The target is a putative pre-16S rRNA nuclease from Candidatus Bipolaricaulota, possibly a single domain of it: MRVMGLDVGEKRIGIALSDETGTIAQGKGIYRRRTLEEDTKHLAEKVQEWGVVRIVVGLPLNMDGTEGKQARTVREFARALGEAAGIPVELWDERLTSAEAERVLLEADLSRRKRRRMRDELAAVLILQSWLDAHRGSARVESQARRP

The starting design is a 69-residue minibinder with two helices: SAAEEYALMMLVIYLVTQIGTAFRGLRAAEEEVRRTGSRRAARLVRIYKREIRRLKRQLKRAAKALNAQ

In silico complex, binder last:
Amino acid sequence: MRVMGLDVGEKRIGIALSDETGTIAQGKGIYRRRTLEEDTKHLAEKVQEWGVVRIVVGLPLNMDGTEGKQARTVREFARALGEAAGIPVELWDERLTSAEAERVLLEADLSRRKRRRMRDELAAVLILQSWLDAHRGSARVESQARRP
Amino acid sequence: SAAEEYALMMLVIYLVTQIGTAFRGLRAAEEEVRRTGSRRAARLVRIYKREIRRLKRQLKRAAKALNAQ
């Protein structure tokens, strides 16, 4: 079973896909937006092609937790996508993505050009990975701690 | 080459996401230590700190290699 993660922007959608065990998020590219109907049709085709059972869409809340125009637009997109794809679509608070991961990338001493090339795809990966972590826990490392 | 650069970019993204996951685990373990004093949680704190250091070393190497492209 695979989970798809989306970072829905005005012009581009970043796409991430989980492995079959739902443990690790990987980037699957950037889709350049067209109309809402074309966008949701394209993603519904990927859902079928990749065997996706759930979609996680980042919800860009204001810092105080309220919804602005961008969050409302993303909600509309998520609703339309759920209708087109016929599978659950879940909105996921983007504030739950790791601020530490973003800081670590900035501190990695990469050129501005290289950081920009990664940013859109990374955003989708971080959205999906934070959802996966919250729904599977940290079992990989916790087994190490059970040893005497 | 363009293929090598892309592979390094994917590696950087992977390492950054794994560091983020490790930080989430660290924060949860630290909270549990504060709440309960759990010895298991205290071991998790040490393990996560070590893992984060290891991942950051790998990231530094990958970033250096990517910058050389």

The site is mostly helical. Its hydrophobic middle includes the target's Ala101, Val104, Leu105, Met118, Leu122 and Val125, bordered by charged residues such as Glu100, Lys114, Arg117 and Asp133. Binder helix 1 lies across this surface, while helix 2 reaches the target's loop at Asp109 to Ser111 and its tail from Val141 onward. Every structure and every effect on binding here is a computed prediction, not a measurement.

The first design changes the binder by I13T/L44Y/L66I, and the predicted result is a large impairment of binding. In helix 1, Ile13 rests against the target's Met118, Leu122 and Val125, whereas the smaller, polar threonine reaches only Leu122. In helix 2, Tyr44 gives up leucine's contacts with the target's tail, and Ile66 loses target Met118. The whole binder shifts, and its Val16 leaves the target's Ala101 and Leu105. Poorer hydrophobic packing is a likely cause, though no single replacement can be blamed. The starting design remains the current lead.

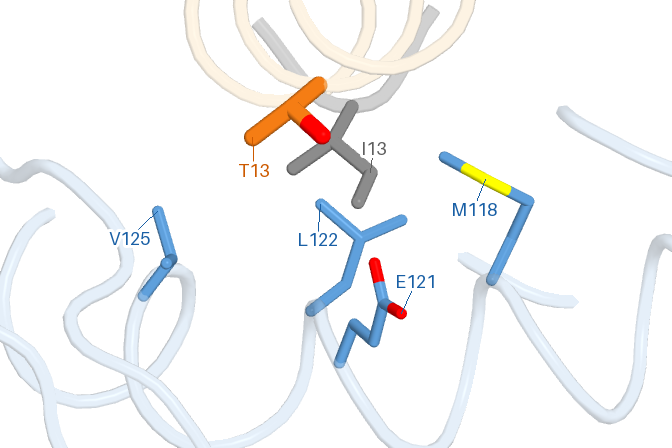
Binder replacement I13T beside target Met118, Glu121, Leu122 and Val125, with the old side chain gray, the new one orange and the target's residues blue. Here and below, any dashes link polar atoms that lie close in one sampled model; the discussion ignores those that don't recur across predictions.

Put simply, L44E is predicted to leave the binder sticking to the target much as before. Leu44 in helix 2 lies against the target's Val141, Glu142 and Ala145, while glutamate finds no lasting partner. The binder's Arg43, Ile47 and Tyr48 also lose contacts with this tail, which suggests that it contributes little. The lead is unchanged.

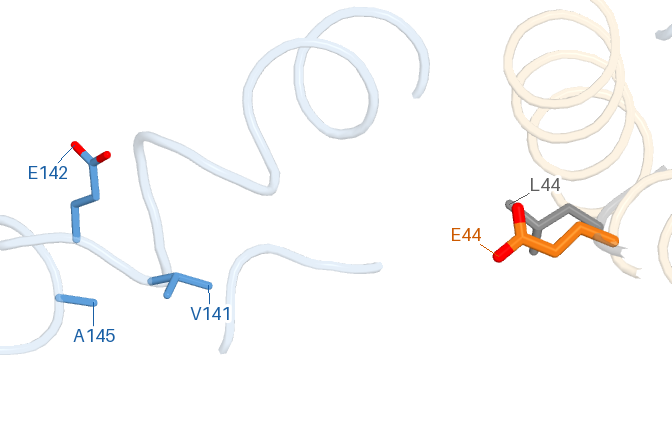
Binder replacement L44E with target Val141, Glu142 and Ala145.

After M10N, the binder is expected to hold the target about as tightly as the current lead does. Met10 in helix 1 only grazes the target's Glu121, and the shorter asparagine has no persistent contact, so there is probably little to lose. Elsewhere, the salt bridge from binder Glu5 to target Arg117 disappears, and binder Leu66 gains a backbone hydrogen bond to target Lys114. The replacement is not kept.

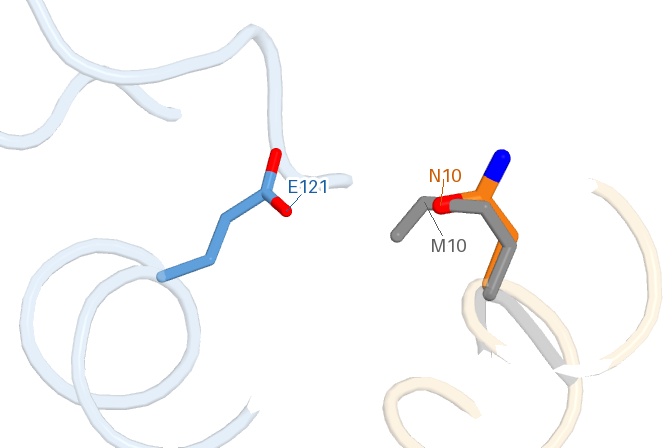
Binder replacement M10N with target Glu121.

For predicted binding, F23K is beneficial. Phe23 in helix 1 sets an aromatic ring against the target's acidic Glu100. A flexible, positive lysine may suit that neighborhood better, although in this model it merely brushes target Val104. The new polar contacts arise in helix 2, where binder Lys56 pairs with target Glu107 and binder Asn67 adds a hydrogen bond to target Ser111, so the benefit may be indirect. This design becomes the current lead.

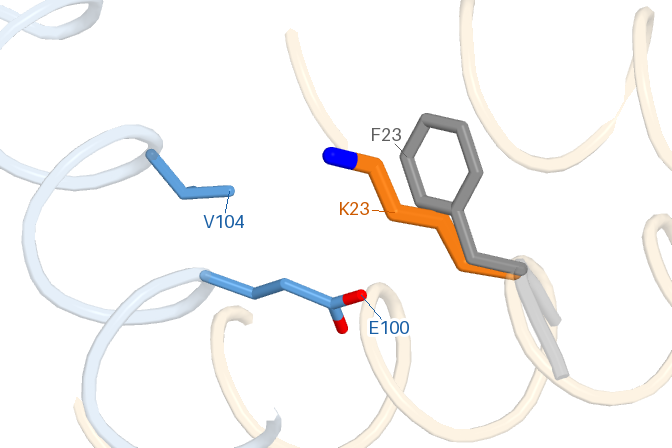
Binder replacement F23K with target Glu100 and Val104.

With N67D in place, the modelled binder plausibly binds the target worse. Asn67, at the end of helix 2, hydrogen-bonds to the backbone of the target's Asp109 and Ser111. Aspartate keeps the bonds to Ser111 and the contact with Leu110 but loses the bond to Asp109. The likely reason is that it lacks the amide's hydrogen-bond donor and brings negative charge near an acidic residue. Asn67 stays.

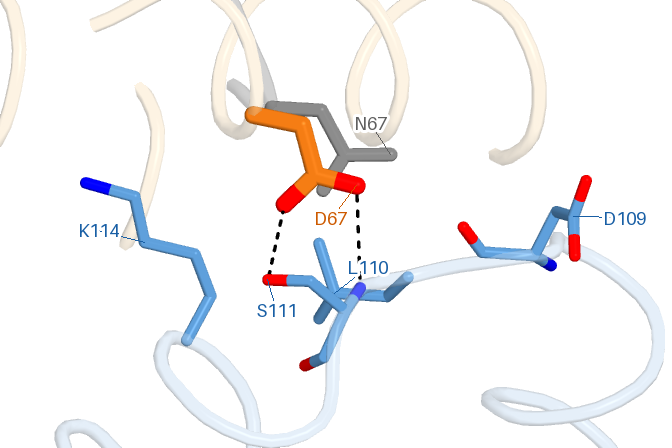
Binder replacement N67D with target Asp109, Leu110, Ser111 and Lys114.

The next design carries T17M, and what follows for predicted binding is impairment. Thr17 in helix 1 sits against the target's Val125 and Gln129, and the longer methionine meets Leu126 and Gln129 instead. Farther along the helix, binder Thr21 no longer rests on target Asp133, binder Arg24 leaves target Ser130, and binder Arg27 loses its salt bridge to target Glu100. The extra bulk may push this stretch out of place. The replacement is dropped.

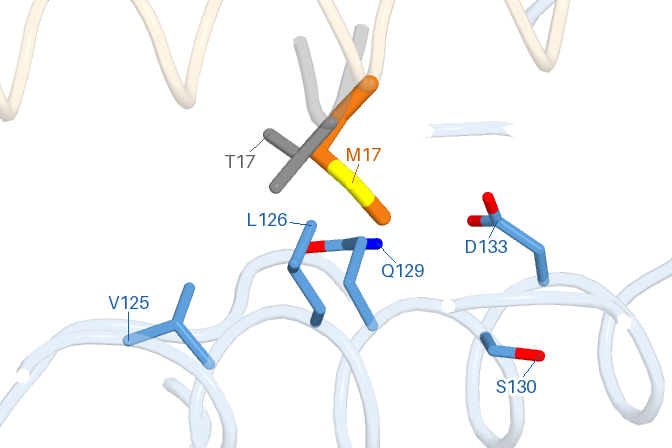
Binder replacement T17M with target Val125, Leu126, Gln129, Ser130 and Asp133.

T17A makes the binder stick to the target more tightly in the prediction. Alanine gives up threonine's contact with target Val125 and keeps Gln129. Meanwhile, binder Val16 reaches target Leu126 and binder Lys23 meets target Glu100. A small side chain that favors helix formation probably lets helix 1 settle more comfortably here. This design is now the current lead.

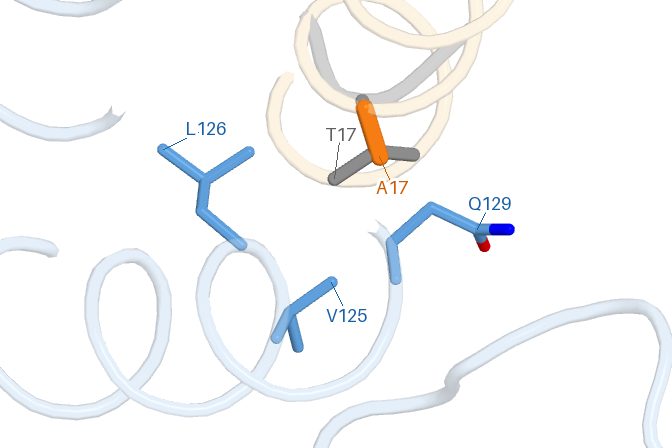
Binder replacement T17A with target Val125, Leu126 and Gln129.

After R24M, the binder is predicted to hold the target far more loosely than the current lead does. Arg24 in helix 1 forms a salt bridge with the target's Asp133 and lies against Ser130. Uncharged methionine cannot make that bridge and turns up beside the target's Leu96, Thr97 and Glu100. Distant contacts go too, including binder Glu5 with target Lys114 and binder Asn67 with target Leu110. The arginine appears to help fix the binder's position, and it is retained.

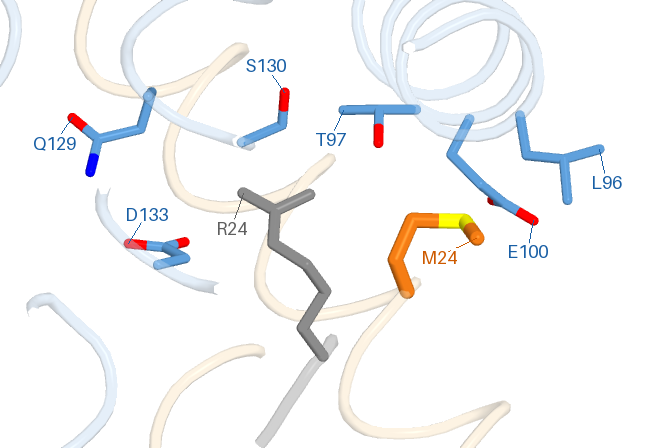
Binder replacement R24M with target Leu96, Thr97, Glu100, Ser130 and Asp133.

For computed binding, E5S/R40K/L44F is neutral. In helix 1, Ser5 cannot reproduce glutamate's salt bridge to target Lys114. In helix 2, Lys40 avoids arginine's close approach to the like-charged target Arg146, and Phe44 loses leucine's contacts with target Val141 and Ala145. These effects may cancel, or each may be minor. None of the replacements is carried forward.

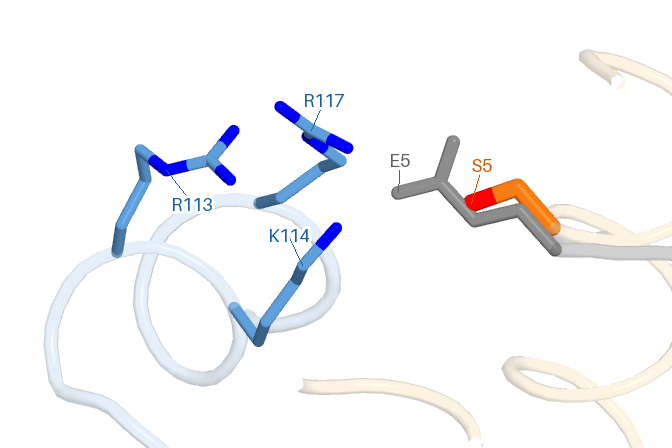
Binder replacement E5S with target Arg113, Lys114 and Arg117.

With Y48H in place, the binder plausibly binds the target better, according to the prediction. Tyr48 in helix 2 touches the target's Val141, while the smaller, more polar histidine has no regular contact with the target. Nothing is visibly gained, so the contacts do not explain the improvement. This design takes over as the current lead.

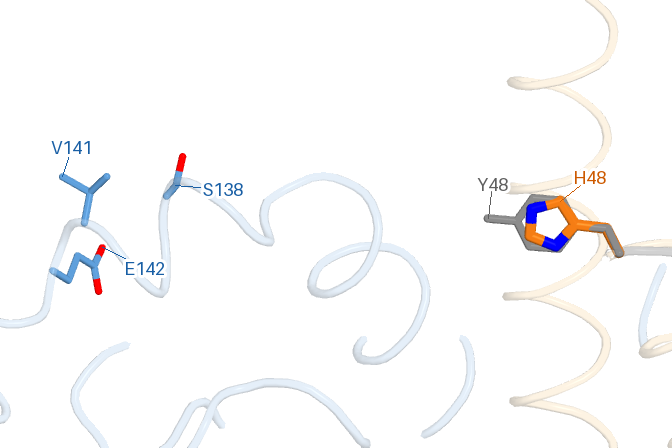
Binder replacement Y48H with target Ser138, Val141 and Glu142.

The binder is next changed by V12W/Q18I/T21Y, and a severe impairment of binding is predicted. In the lead's helix 1, Val12 sits against target Met118, Gln18 skims target Ile24 and Gln129, and Thr21 hydrogen-bonds to target Asp133. The new design cannot be placed reliably on the target, so its contacts are unknown. Large aromatic rings at closely fitted positions may crowd the interface, but the individual effects cannot be separated. The lead stands.

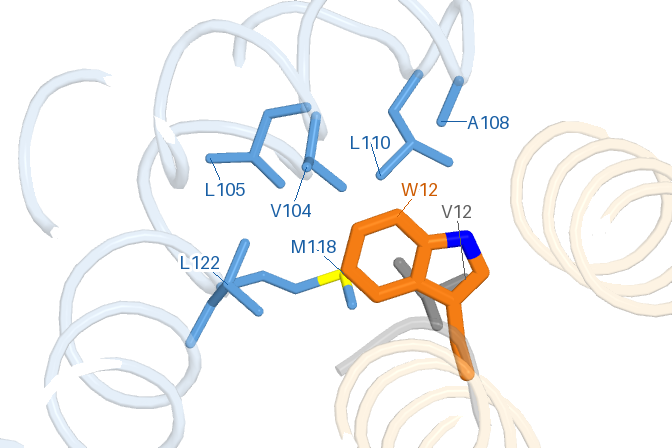
Binder replacement V12W with target Val104, Leu105, Ala108, Leu110, Met118 and Leu122.

In short, M10L/L59I/A63G is expected to make the binder stick less tightly. Leu10 stays as marginal to the interface as methionine is. In helix 2, Leu59 rests on target Ala108 and Ala63 on target Ala108 and Leu110, whereas Ile59 and Gly63 make only glancing contacts. Glycine also tends to destabilize helices. Looser packing here may outweigh a new hydrogen bond from binder Tyr6 to target Glu121, though no replacement is isolated. All three are set aside.

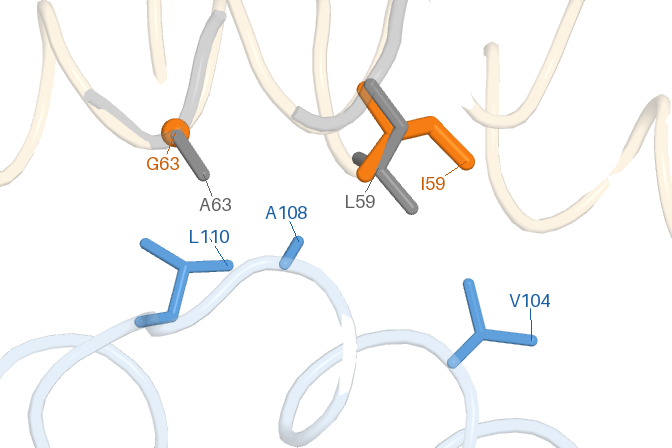
Binder replacements L59I and A63G with target Val104, Ala108 and Leu110.

After Y6R/I13M/R27N, the modelled binder holds the target more tightly than the current lead does. All three positions are in helix 1. Tyr6 hardly reaches the target's Glu121, while arginine forms a salt bridge with it. Met13 keeps isoleucine's contacts with target Glu121 and Leu122 but not Met118 or Val125, so those last two appear dispensable for this position. Asn27 gives up a faint contact with target Glu100, and binder Met10 now meets target Gln26. The new charge pair is an appealing explanation, but the credit belongs to the set, which is carried forward as the current lead.

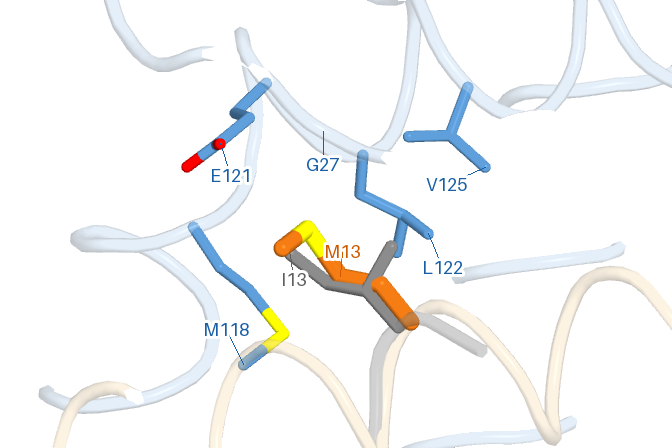
Binder replacement I13M with target Gly27, Met118, Glu121, Leu122 and Val125.

For predicted binding, A17Y is strongly detrimental. Ala17 touches only the target's Gln129, while tyrosine spreads over Leu126, Gln129, Ser130 and Asp133 and hydrogen-bonds to the last. In exchange, binder Thr21 loses its hold on target Asp133, and binder Arg24 leaves target Ser130. As with methionine, a large side chain here seems to displace its neighbors from more useful contacts. Ala17 stays.

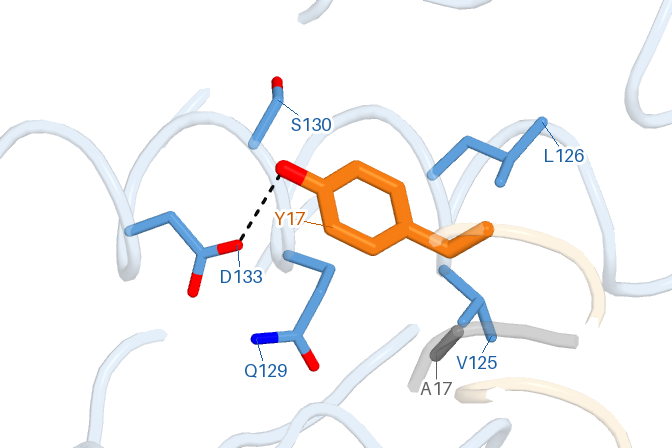
Binder replacement A17Y with target Val125, Leu126, Gln129, Ser130 and Asp133.

With M10Q/L66F/Q69V in place, the binder is computed to bind the target about the same. Gln10 trades methionine's contact with target Gln26 for a hydrogen bond to the backbone of target Gly27. In helix 2, Phe66 keeps leucine's contacts with target Leu110 and Lys114 and adds a backbone hydrogen bond to Lys114. At the binder's tip, Val69 is as peripheral as glutamine. These look like even exchanges, and the lead is unchanged.

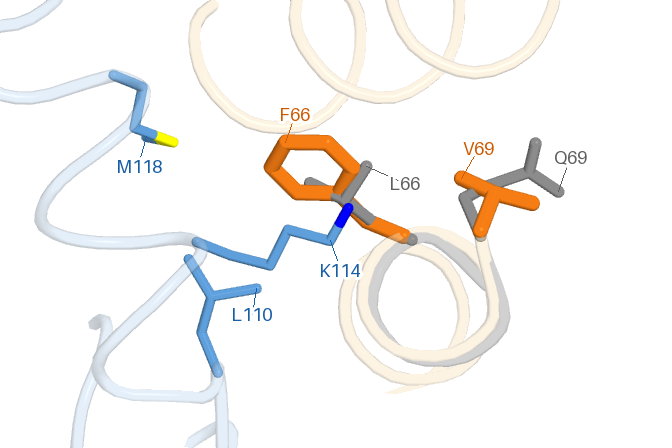
Binder replacements L66F and Q69V with target Leu110, Lys114 and Met118.

The binder is changed by M9Y, with no net effect on predicted binding. Met9 in helix 1 lies against the target's Met118. Tyrosine preserves that contact and extends to target Lys114 and Arg117, whose flexible side chains may accommodate the ring without gaining much from it. The replacement is not adopted.

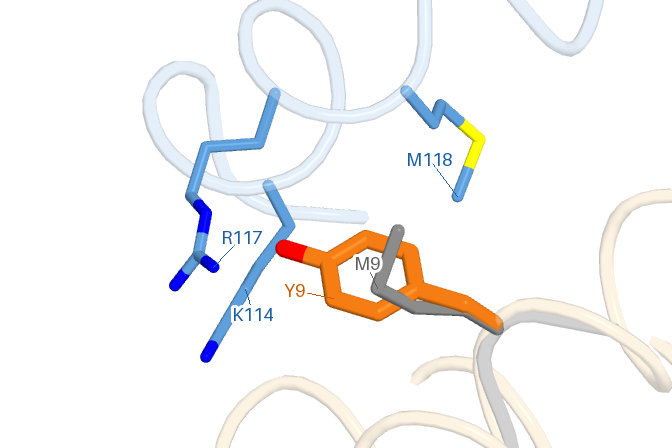
Binder replacement M9Y with target Lys114, Arg117 and Met118.

The best design overall carries Y6R/I13M/T17A/F23K/R27N/Y48H. It has a confidently modelled interface and is predicted to bind far better than the starting design: SAAEERALMMLVMYLVAQIGTAKRGLNAAEEEVRRTGSRRAARLVRIHKREIRRLKRQLKRAAKALNAQ

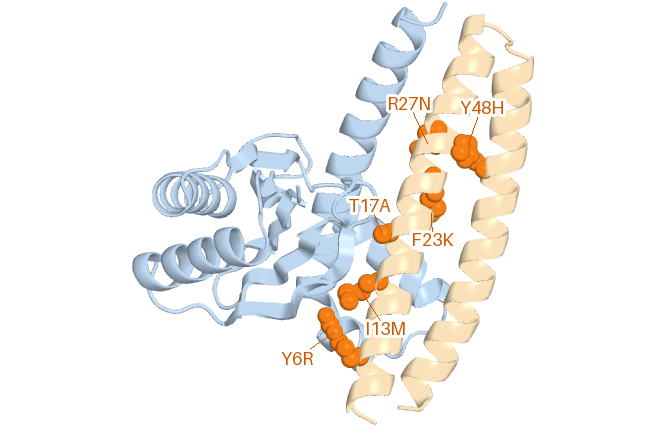
The whole final complex, with the target pale blue, the binder pale orange and the side chains that differ from the start as orange spheres.

The predictions favor a binder whose helix 1 covers the target's hydrophobic patch with moderately sized nonpolar side chains. Binder Met9 and Val12 meet target Met118, Met13 meets Leu122, Ile19 meets Val104, and Val16 sits among Ala101, Leu105, Leu122 and Leu126. Binder position 17 does best with a small residue, alanine being the best of those tried.

Around this core, the models favor positive side chains facing the target's acids. The clearest case is binder Arg24 with target Asp133, which binder Thr21 also hydrogen-bonds. In the best design, binder Lys23 pairs with target Glu100, Arg6 with Glu121, Lys56 with Glu107 and Lys60 with Asp109, though only Lys23 among these is tested alone. In helix 2, binder Leu59, Ala63 and Leu66 provide nonpolar cover for target Ala108 and Leu110, and position 67 prefers an amide that can donate a hydrogen bond to the loop's backbone.

Binder positions 9, 10 and 44 appear tolerant, and contact with the target's tail seems unnecessary. The predictions argue against bulk at binder position 17, losing the arginine at 24 and placing an acid at 67. On weaker evidence from combined replacements, they also discourage large aromatics at 12 and 21, threonine at 13, and the pairing of isoleucine at 59 with glycine at 63.